Scientist: The site is a mostly helical surface on the SIS domain of the bifunctional phosphoglucose/phosphomannose isomerase from Aeropyrum pernix. Its aromatic and aliphatic side chains lie beside charged ones, so how does a minibinder cover the greasy parts while accommodating the charges?

The target sequence is: LEGALEGVEEIYYCGMGGSGAAGDYIEALLSIYAPQGPEFRVVKDFRPPRPPRHRGYGLVLASYSGNTLETVECGSLLSPAAGRVVAVTSGGRLLEMAKERGWLVARLPGGILPRVSFPWMLAASTAMLSGALGVDLEA

The starting binder, 69 residues in three helices, is: QPDEYMEKFIRILKKILKKVKDPKLKKALKKFIKKIKEFAENQDDGAEEIMEGAPELVAEMKKSKKRRA

The predicted pose of the binder on its target:
């Protein structure tokens, strides 16, 4: 999972509310600690403000419930041209889509209150991007 | 596995901490790591502090970047 987004030059991260806030955190980390790494675009809407110019980008779809309409729609819109797709979720429609379409899944613990999910969203999303951050977990 | 994410997250943050030279950012990052560790040990109480603290850390990261420019 740590290498899931390795090699991409551009990442779209779709998430709303707390999941969007987790994206902002990751964007800040990458901008400071991997400025030569992939461009990272947080999408807090049904679509990015500009269409992607290239195919093969990384796509992260973040929703604790898996049912956030903006995130599901962004996934439907952007996944056909994506080179790598990862869902960060505990279930719902997003998990169903991931199973149907063969996306990687960073599965979050189910059965917790959504407001308690924020640290798990941060942890899973940051761990997934360790390669882009230039952090070798095996050393 | 969900428990592996938290362990890896803490390891990543500690490795980043070793690279940080800005004293204000270093202090903010140490504080944030402590909150993450406390959440990992007692998951009922720490999540709101982390949610509130993450934007503060993002703000300090941005200030640190401007200071280095």
């Amino acid at each position: 999972l740590e290498g899931a987004l390795e090699g991409v030059e551009e990442i779209y991260y779709c998430g709303m509310g707390g999941s969007g806030a987790a994206g902002d955190y990751i964007e800040a980390l990458l901008s400071i600690y991997a400025p030569q790494g992939p461009e990272f675009r947080v999408v807090k809407d049904f679509r990015p403000p500009r269409p992607p110019r290239h195919r093969g980008y990384g796509l992260v779809l973040a929703s604790y419930s898996g049912n956030t309409l903006e995130t599901v729609e962004c996934g439907s819109l952007l996944s056909p041209a994506a080179g790598r797709v990862v869902a960060v979720t505990s279930g719902g429609r997003l998990l169903e889509m991931a199973k149907e379409r063969g996306w990687l899944v960073a599965r979050l613990p189910g059965g917790i209150l959504p407001r308690v999910s924020f640290p798990w969203m941060l942890a899973a999303s940051t761990a997934m991007l360790s390669g882009a951050l230039g952090v070798d977990l095996e050393a | 596995q969900p428990d592996e994410y938290m362990e890896k997250f803490i390891r990543i943050l500690k490795k980043i901490l070793k690279k940080v030279k800005d004293p204000k950012l270093k202090k903010a990052l140490k504080k944030f790591i402590k909150k993450i560790k406390e959440f990992a040990e007692n998951q009922d109480d720490g999540a709101e502090e982390i949610m509130e603290g993450a934007p503060e850390l993002v703000a300090e990261m941005k200030k640190s970047k401007k200071r280095r420019a």

Colleague: All structures and binding effects here are computed, not measured. Each variant is compared with the template, the best design so far, and its substitutions carry forward only if it ranks higher.

Scientist: Is D to K at position 3, with I to M at 12 and A to G at 54, an upgrade?

Colleague: No, a predicted downgrade. In helix 1, I12 rests against target T126, S130, V135 and L137, while methionine keeps only T126. Glycine in helix 3 gives up target F118, and position 3 grazes target W120 either way. Lost packing is a plausible cause, though no substitution is isolated.

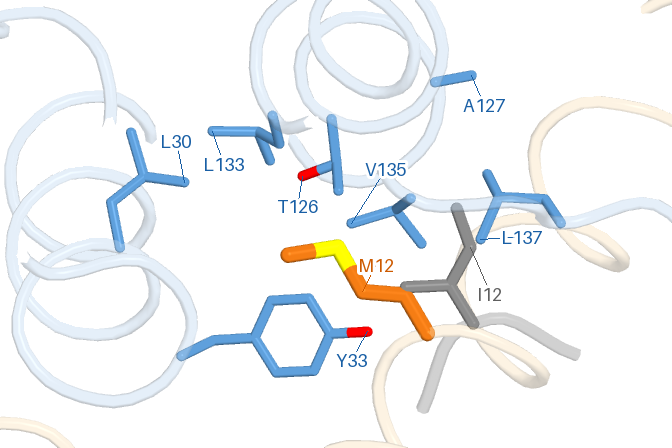
I to M at position 12, with the old side chain gray, the new one orange and target residues, including T126, V135 and L137, blue. In every panel, a dashed line is a polar contact in that particular model; a bond that most other predictions lack is treated as absent in the text.

Scientist: How do F to R at position 9, Q to N at 43 and M to I at 61 alter the interaction?

Colleague: It is predicted to be greatly diminished. In the template, F9 meets target Y25, L122, A123 and T126, M61 meets target Y25, A28, L29 and I32, and Q43 has no steady partner. The variant cannot be placed reliably, so blaming a charge in that greasy patch is only an inference.

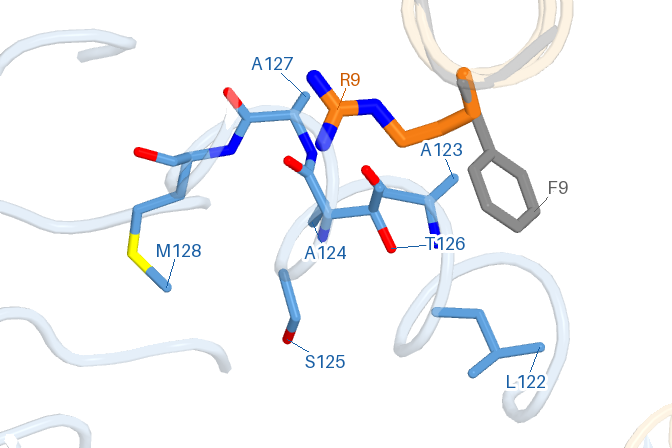
F to R at position 9, laid onto the template's pose, near target L122, A123 and T126.

Scientist: How would binding shift with K to S at position 8, L to T at 13 and F to R at 39?

Colleague: It is expected to weaken. Serine loses K8's salt bridge to target E2. In helix 2, F39 covers target V116, P119 and W120, whereas arginine only brushes P119. Position 13 stays marginal. Binder R11 picks up a bridge to target E2, apparently without making up the losses.

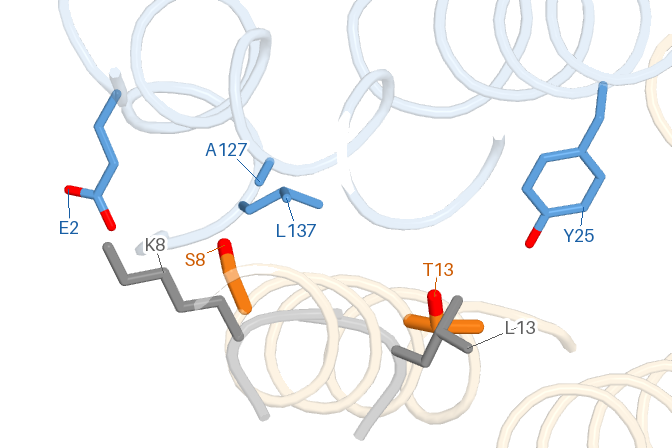
K to S at position 8 and L to T at 13, with target E2, Y25, A127 and L137.

Scientist: Do K to G at position 24, L to V at 25 and R to L at 68 help or hurt?

Colleague: They hurt, in the prediction. These positions have little or no target contact before or after, so the contacts don't explain it. Glycine and valine may destabilize helix 2.

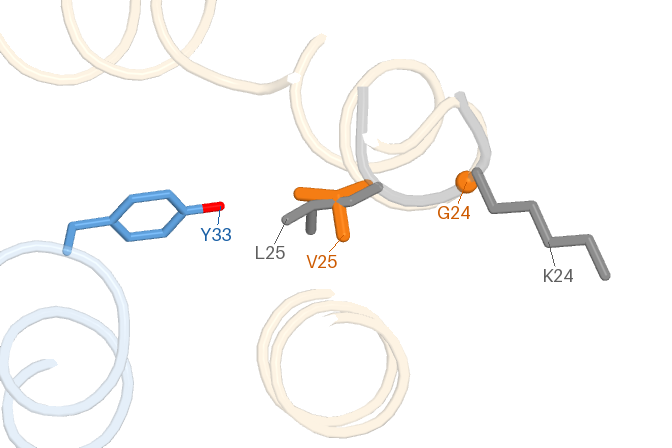
L to V at position 25 and K to G at 24, with target Y33.

Scientist: Is M to Y at position 51 an upgrade?

Colleague: No, more of a predicted sidegrade. Both side chains lean from helix 3 onto target F118, and the ring finds no new partner.

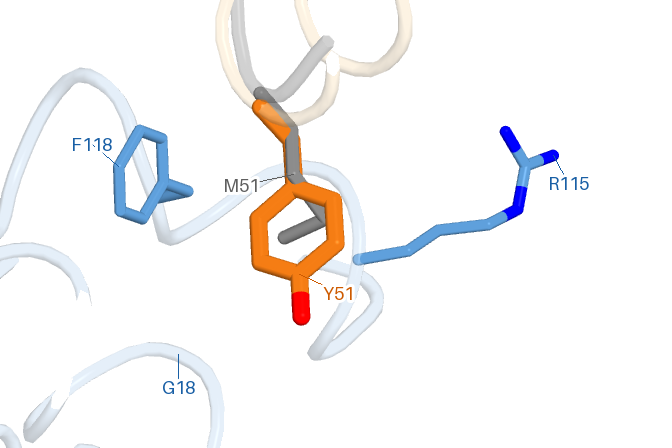
M to Y at position 51, with target G18, R115 and F118.

Scientist: What do L to F at position 25, M to F at 51 and M to R at 61 do to the interaction?

Colleague: The modelled interaction is diminished. Binder F25 gains target I32, and F51 keeps target F118. R61 hydrogen-bonds to target S31 and retains I32, but abandons target Y25, A28 and L29. Polar bonds may be poor compensation for methionine's nonpolar coverage.

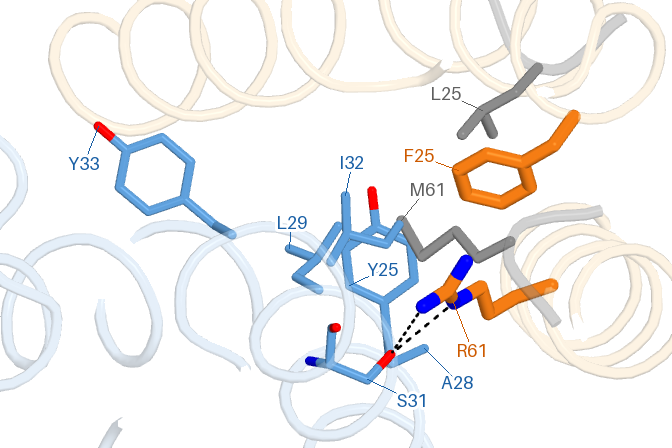
M to R at position 61 and L to F at 25, with target Y25, A28, L29, S31 and I32.

Scientist: Would binding shift with V to I at position 20?

Colleague: It is predicted to stay about the same. This loop valine touches target Y33 and isoleucine has no steady contact, suggesting that this touch matters little.

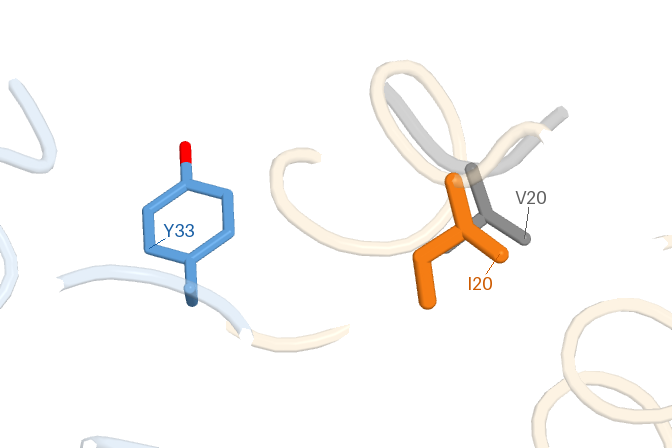
V to I at position 20, with target Y33.

Scientist: Do P to F at position 2, M to L at 6 and K to R at 8 help or hurt?

Colleague: They are predicted to hurt. Phenylalanine adds target L108, and arginine keeps the bridge to target E2 while losing A127. Binder M6 spans target P119, W120 and A123, but leucine reaches only W120, so its branched shape may fit less well.

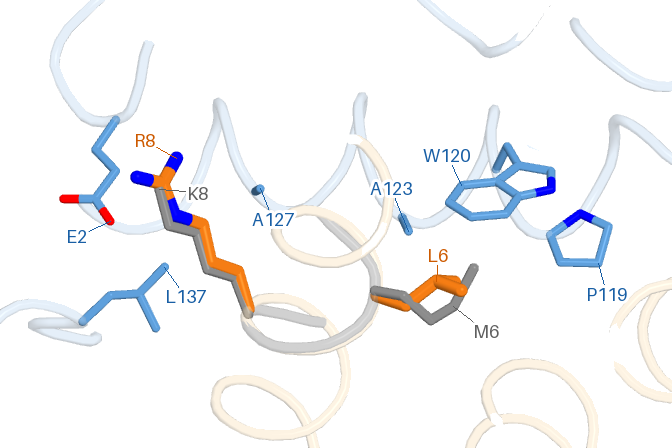
K to R at position 8 and M to L at 6, with target E2, P119, W120 and A123.

Scientist: Is F to I at position 32 an upgrade?

Colleague: No, a computed downgrade. The ring extends from helix 2 to target Y25 and L122, while isoleucine only skims Y25. Binder L13 gains target L29, but the shorter side chain at 32 probably leaves a gap.

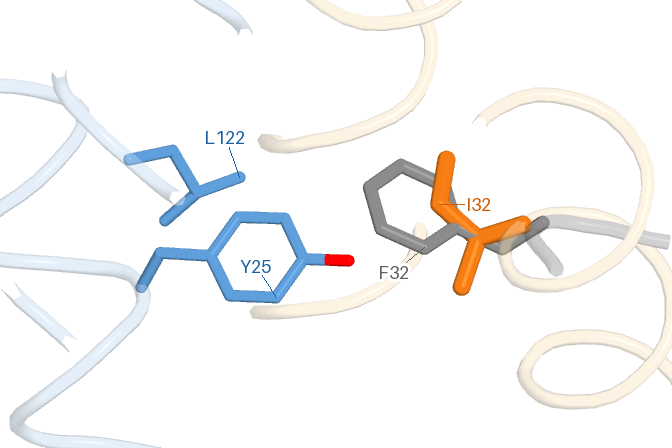
F to I at position 32, with target Y25 and L122.

Scientist: How do Y to W at position 5, I to Y at 12 and I to F at 16 alter the interaction?

Colleague: It is diminished in the prediction. Tryptophan loses Y5's hydrogen bond to the backbone of target R107. Y12 trades target S130 for L133, and F16 keeps target L29 and Y33. Binder K8 and R11 also shed contacts, so the added bulk may unsettle helix 1.

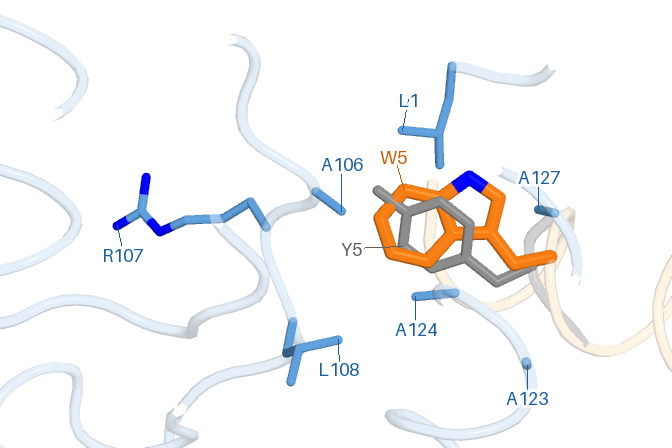
Y to W at position 5, with target A106, R107, L108, A123 and A124.

Scientist: How would binding respond to M to A at position 6, R to Q at 11 and M to I at 51?

Colleague: It is expected to weaken sharply. Alanine loses target P119 and scarcely reaches W120 and A123. Glutamine loses R11's hydrogen bond to the backbone of target L137. I51 adds target R115, but the thinner contact along helix 1 probably outweighs that.

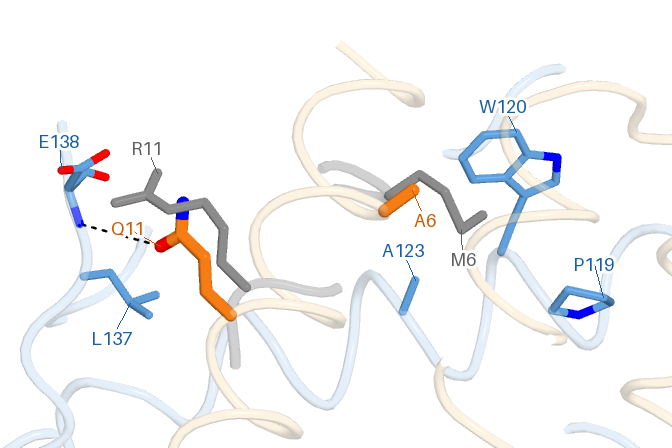
M to A at position 6 and R to Q at 11, with target P119, W120, A123 and L137.

Scientist: Do F to A at position 32, F to W at 39 and K to R at 65 help or hurt?

Colleague: They hurt, as modelled. Alanine loses target L122 and most of its contact with Y25, as isoleucine does. Tryptophan keeps target P119 and W120 but loses V116, and arginine leaves target I32. New contacts elsewhere apparently don't compensate.

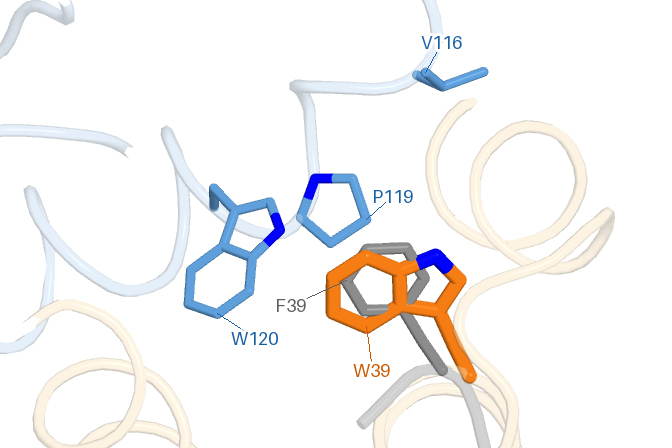
F to W at position 39, with target V116, P119 and W120.

Scientist: Is K to V at position 8 an upgrade?

Colleague: No, a predicted downgrade. Valine preserves packing against target A127 and L137 but cannot pair with E2. As the sole substitution, it suggests that lysine's reach and charge matter.

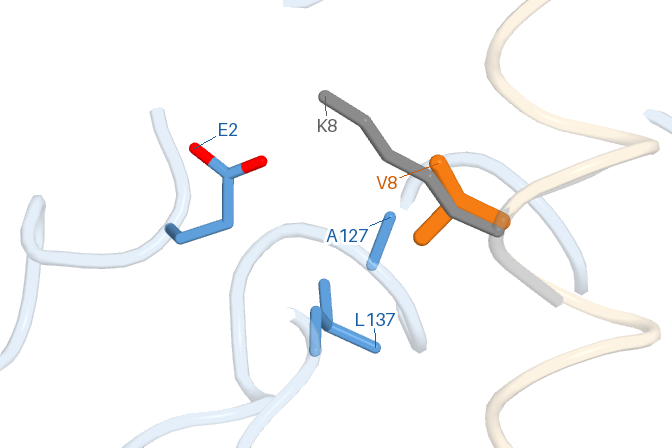
K to V at position 8, with target E2, A127 and L137.

Scientist: How do P to H at position 2, M to F at 51 and A to T at 54 alter the interaction?

Colleague: It is predicted to be enhanced, and this becomes the template. Histidine keeps proline's partners, target P109 and W120, adds L108 and hydrogen-bonds to the R107 backbone. F51 stays on target F118, while T54 reaches both F118 and Y25. Binder R11 loses its backbone hydrogen bond. Broader coverage may explain the gain, but the credit belongs to the set.

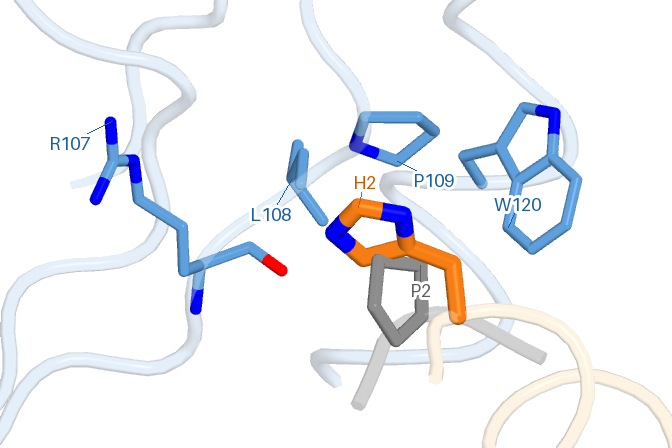
P to H at position 2, with target R107, L108, P109 and W120.

Scientist: How would binding shift if that template took on M to S at position 6, K to R at 8 and K to L at 19?

Colleague: It is expected to weaken greatly. Serine gives up most of methionine's hold on target P119, W120 and A123. Arginine here misses the bridge to target E2, and leucine touches target Y33 without lysine's hydrogen bond. All three losses could contribute.

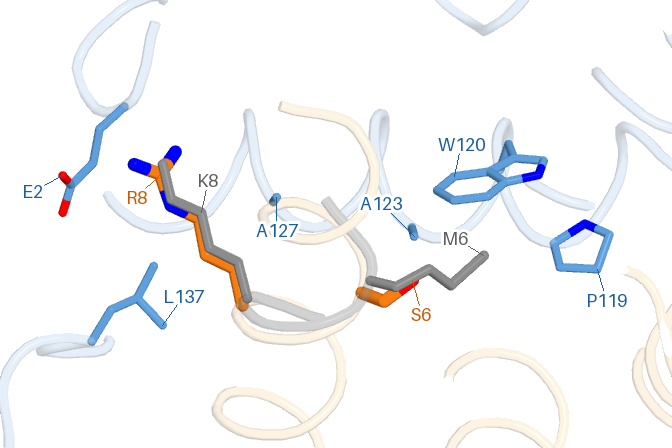
K to R at position 8 and M to S at 6, with target E2, P119, W120 and A123.

Scientist: Does V to L at position 58 help or hurt?

Colleague: It hurts predicted binding. Valine in helix 3 nestles against target Y25 and A28, whereas leucine meets target D24. The longer side chain seems to trade a nonpolar seat for a less suitable acidic neighbor.

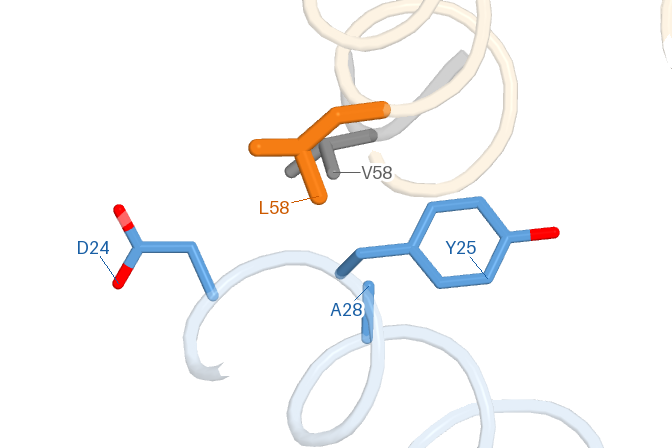
V to L at position 58, with target D24, Y25 and A28.

Scientist: Is K to R at position 15 an upgrade?

Colleague: No, a computed sidegrade. Arginine loses packing against target V135 but keeps the hydrogen bond to the D136 backbone, which either long donor can apparently supply.

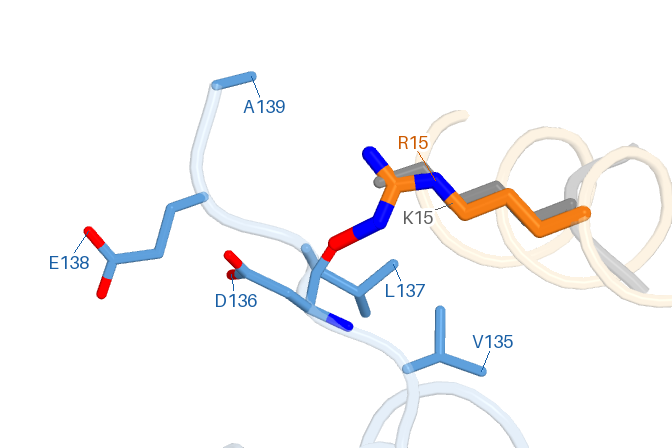
K to R at position 15, with target V135, D136 and L137.

Scientist: How does L to T at the binder's position 29 alter the interaction?

Colleague: The modelled interaction is enhanced, and the substitution is kept. Neither side chain at this helix 2 position steadily touches the target. Elsewhere, binder F51 gains target G18, while binder I12 and V58 lose target V135 and A28, respectively. These contacts don't explain the gain, though the helices may settle differently.

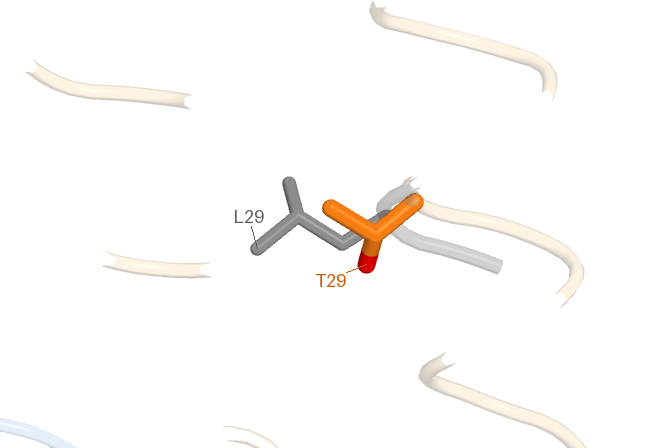
L to T at binder position 29, with no target residue close enough to be drawn.

Scientist: Which design is best overall?

Colleague: That one, carrying P to H at position 2, L to T at 29, M to F at 51 and A to T at 54. It is predicted to bind far better than the start, with a confidently modelled interface.

Its sequence is: QHDEYMEKFIRILKKILKKVKDPKLKKATKKFIKKIKEFAENQDDGAEEIFEGTPELVAEMKKSKKRRA

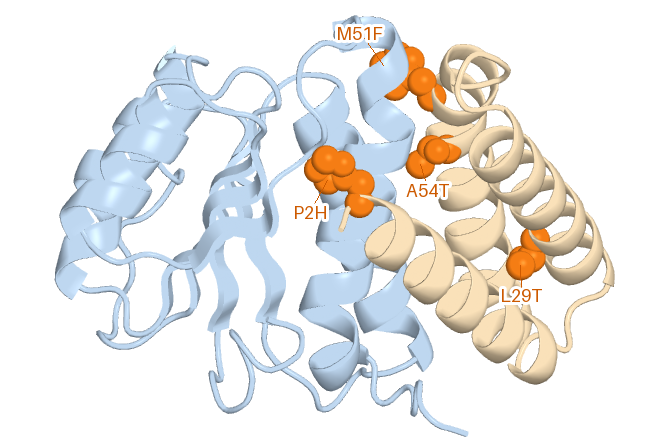
The final complex, with the target pale blue, the binder pale orange and side chains that differ from the start as orange spheres.

Scientist: So what does this target want from a binder?

Colleague: The predictions favor a closely fitted nonpolar face: binder M6 and F39 around target P119 and W120, binder F9 and F32 on target L122, binder I12 by target T126, and binder V58 and M61 on target Y25. Around it, they favor K8 pairing with target E2, and H2 and Y5 hydrogen-bonding to the backbone of target R107. Binder H2, F51 and T54 are favored together, and T29 on its own.

Single substitutions argue against replacing the ring at 32 with isoleucine, removing the charge at 8 or lengthening 58, while 15, 20 and 51 tolerate the swaps tried alone. Less directly, the combined variants warn against small residues at 6, arginine at 9, 39 or 61, and crowding helix 1 with larger aromatics.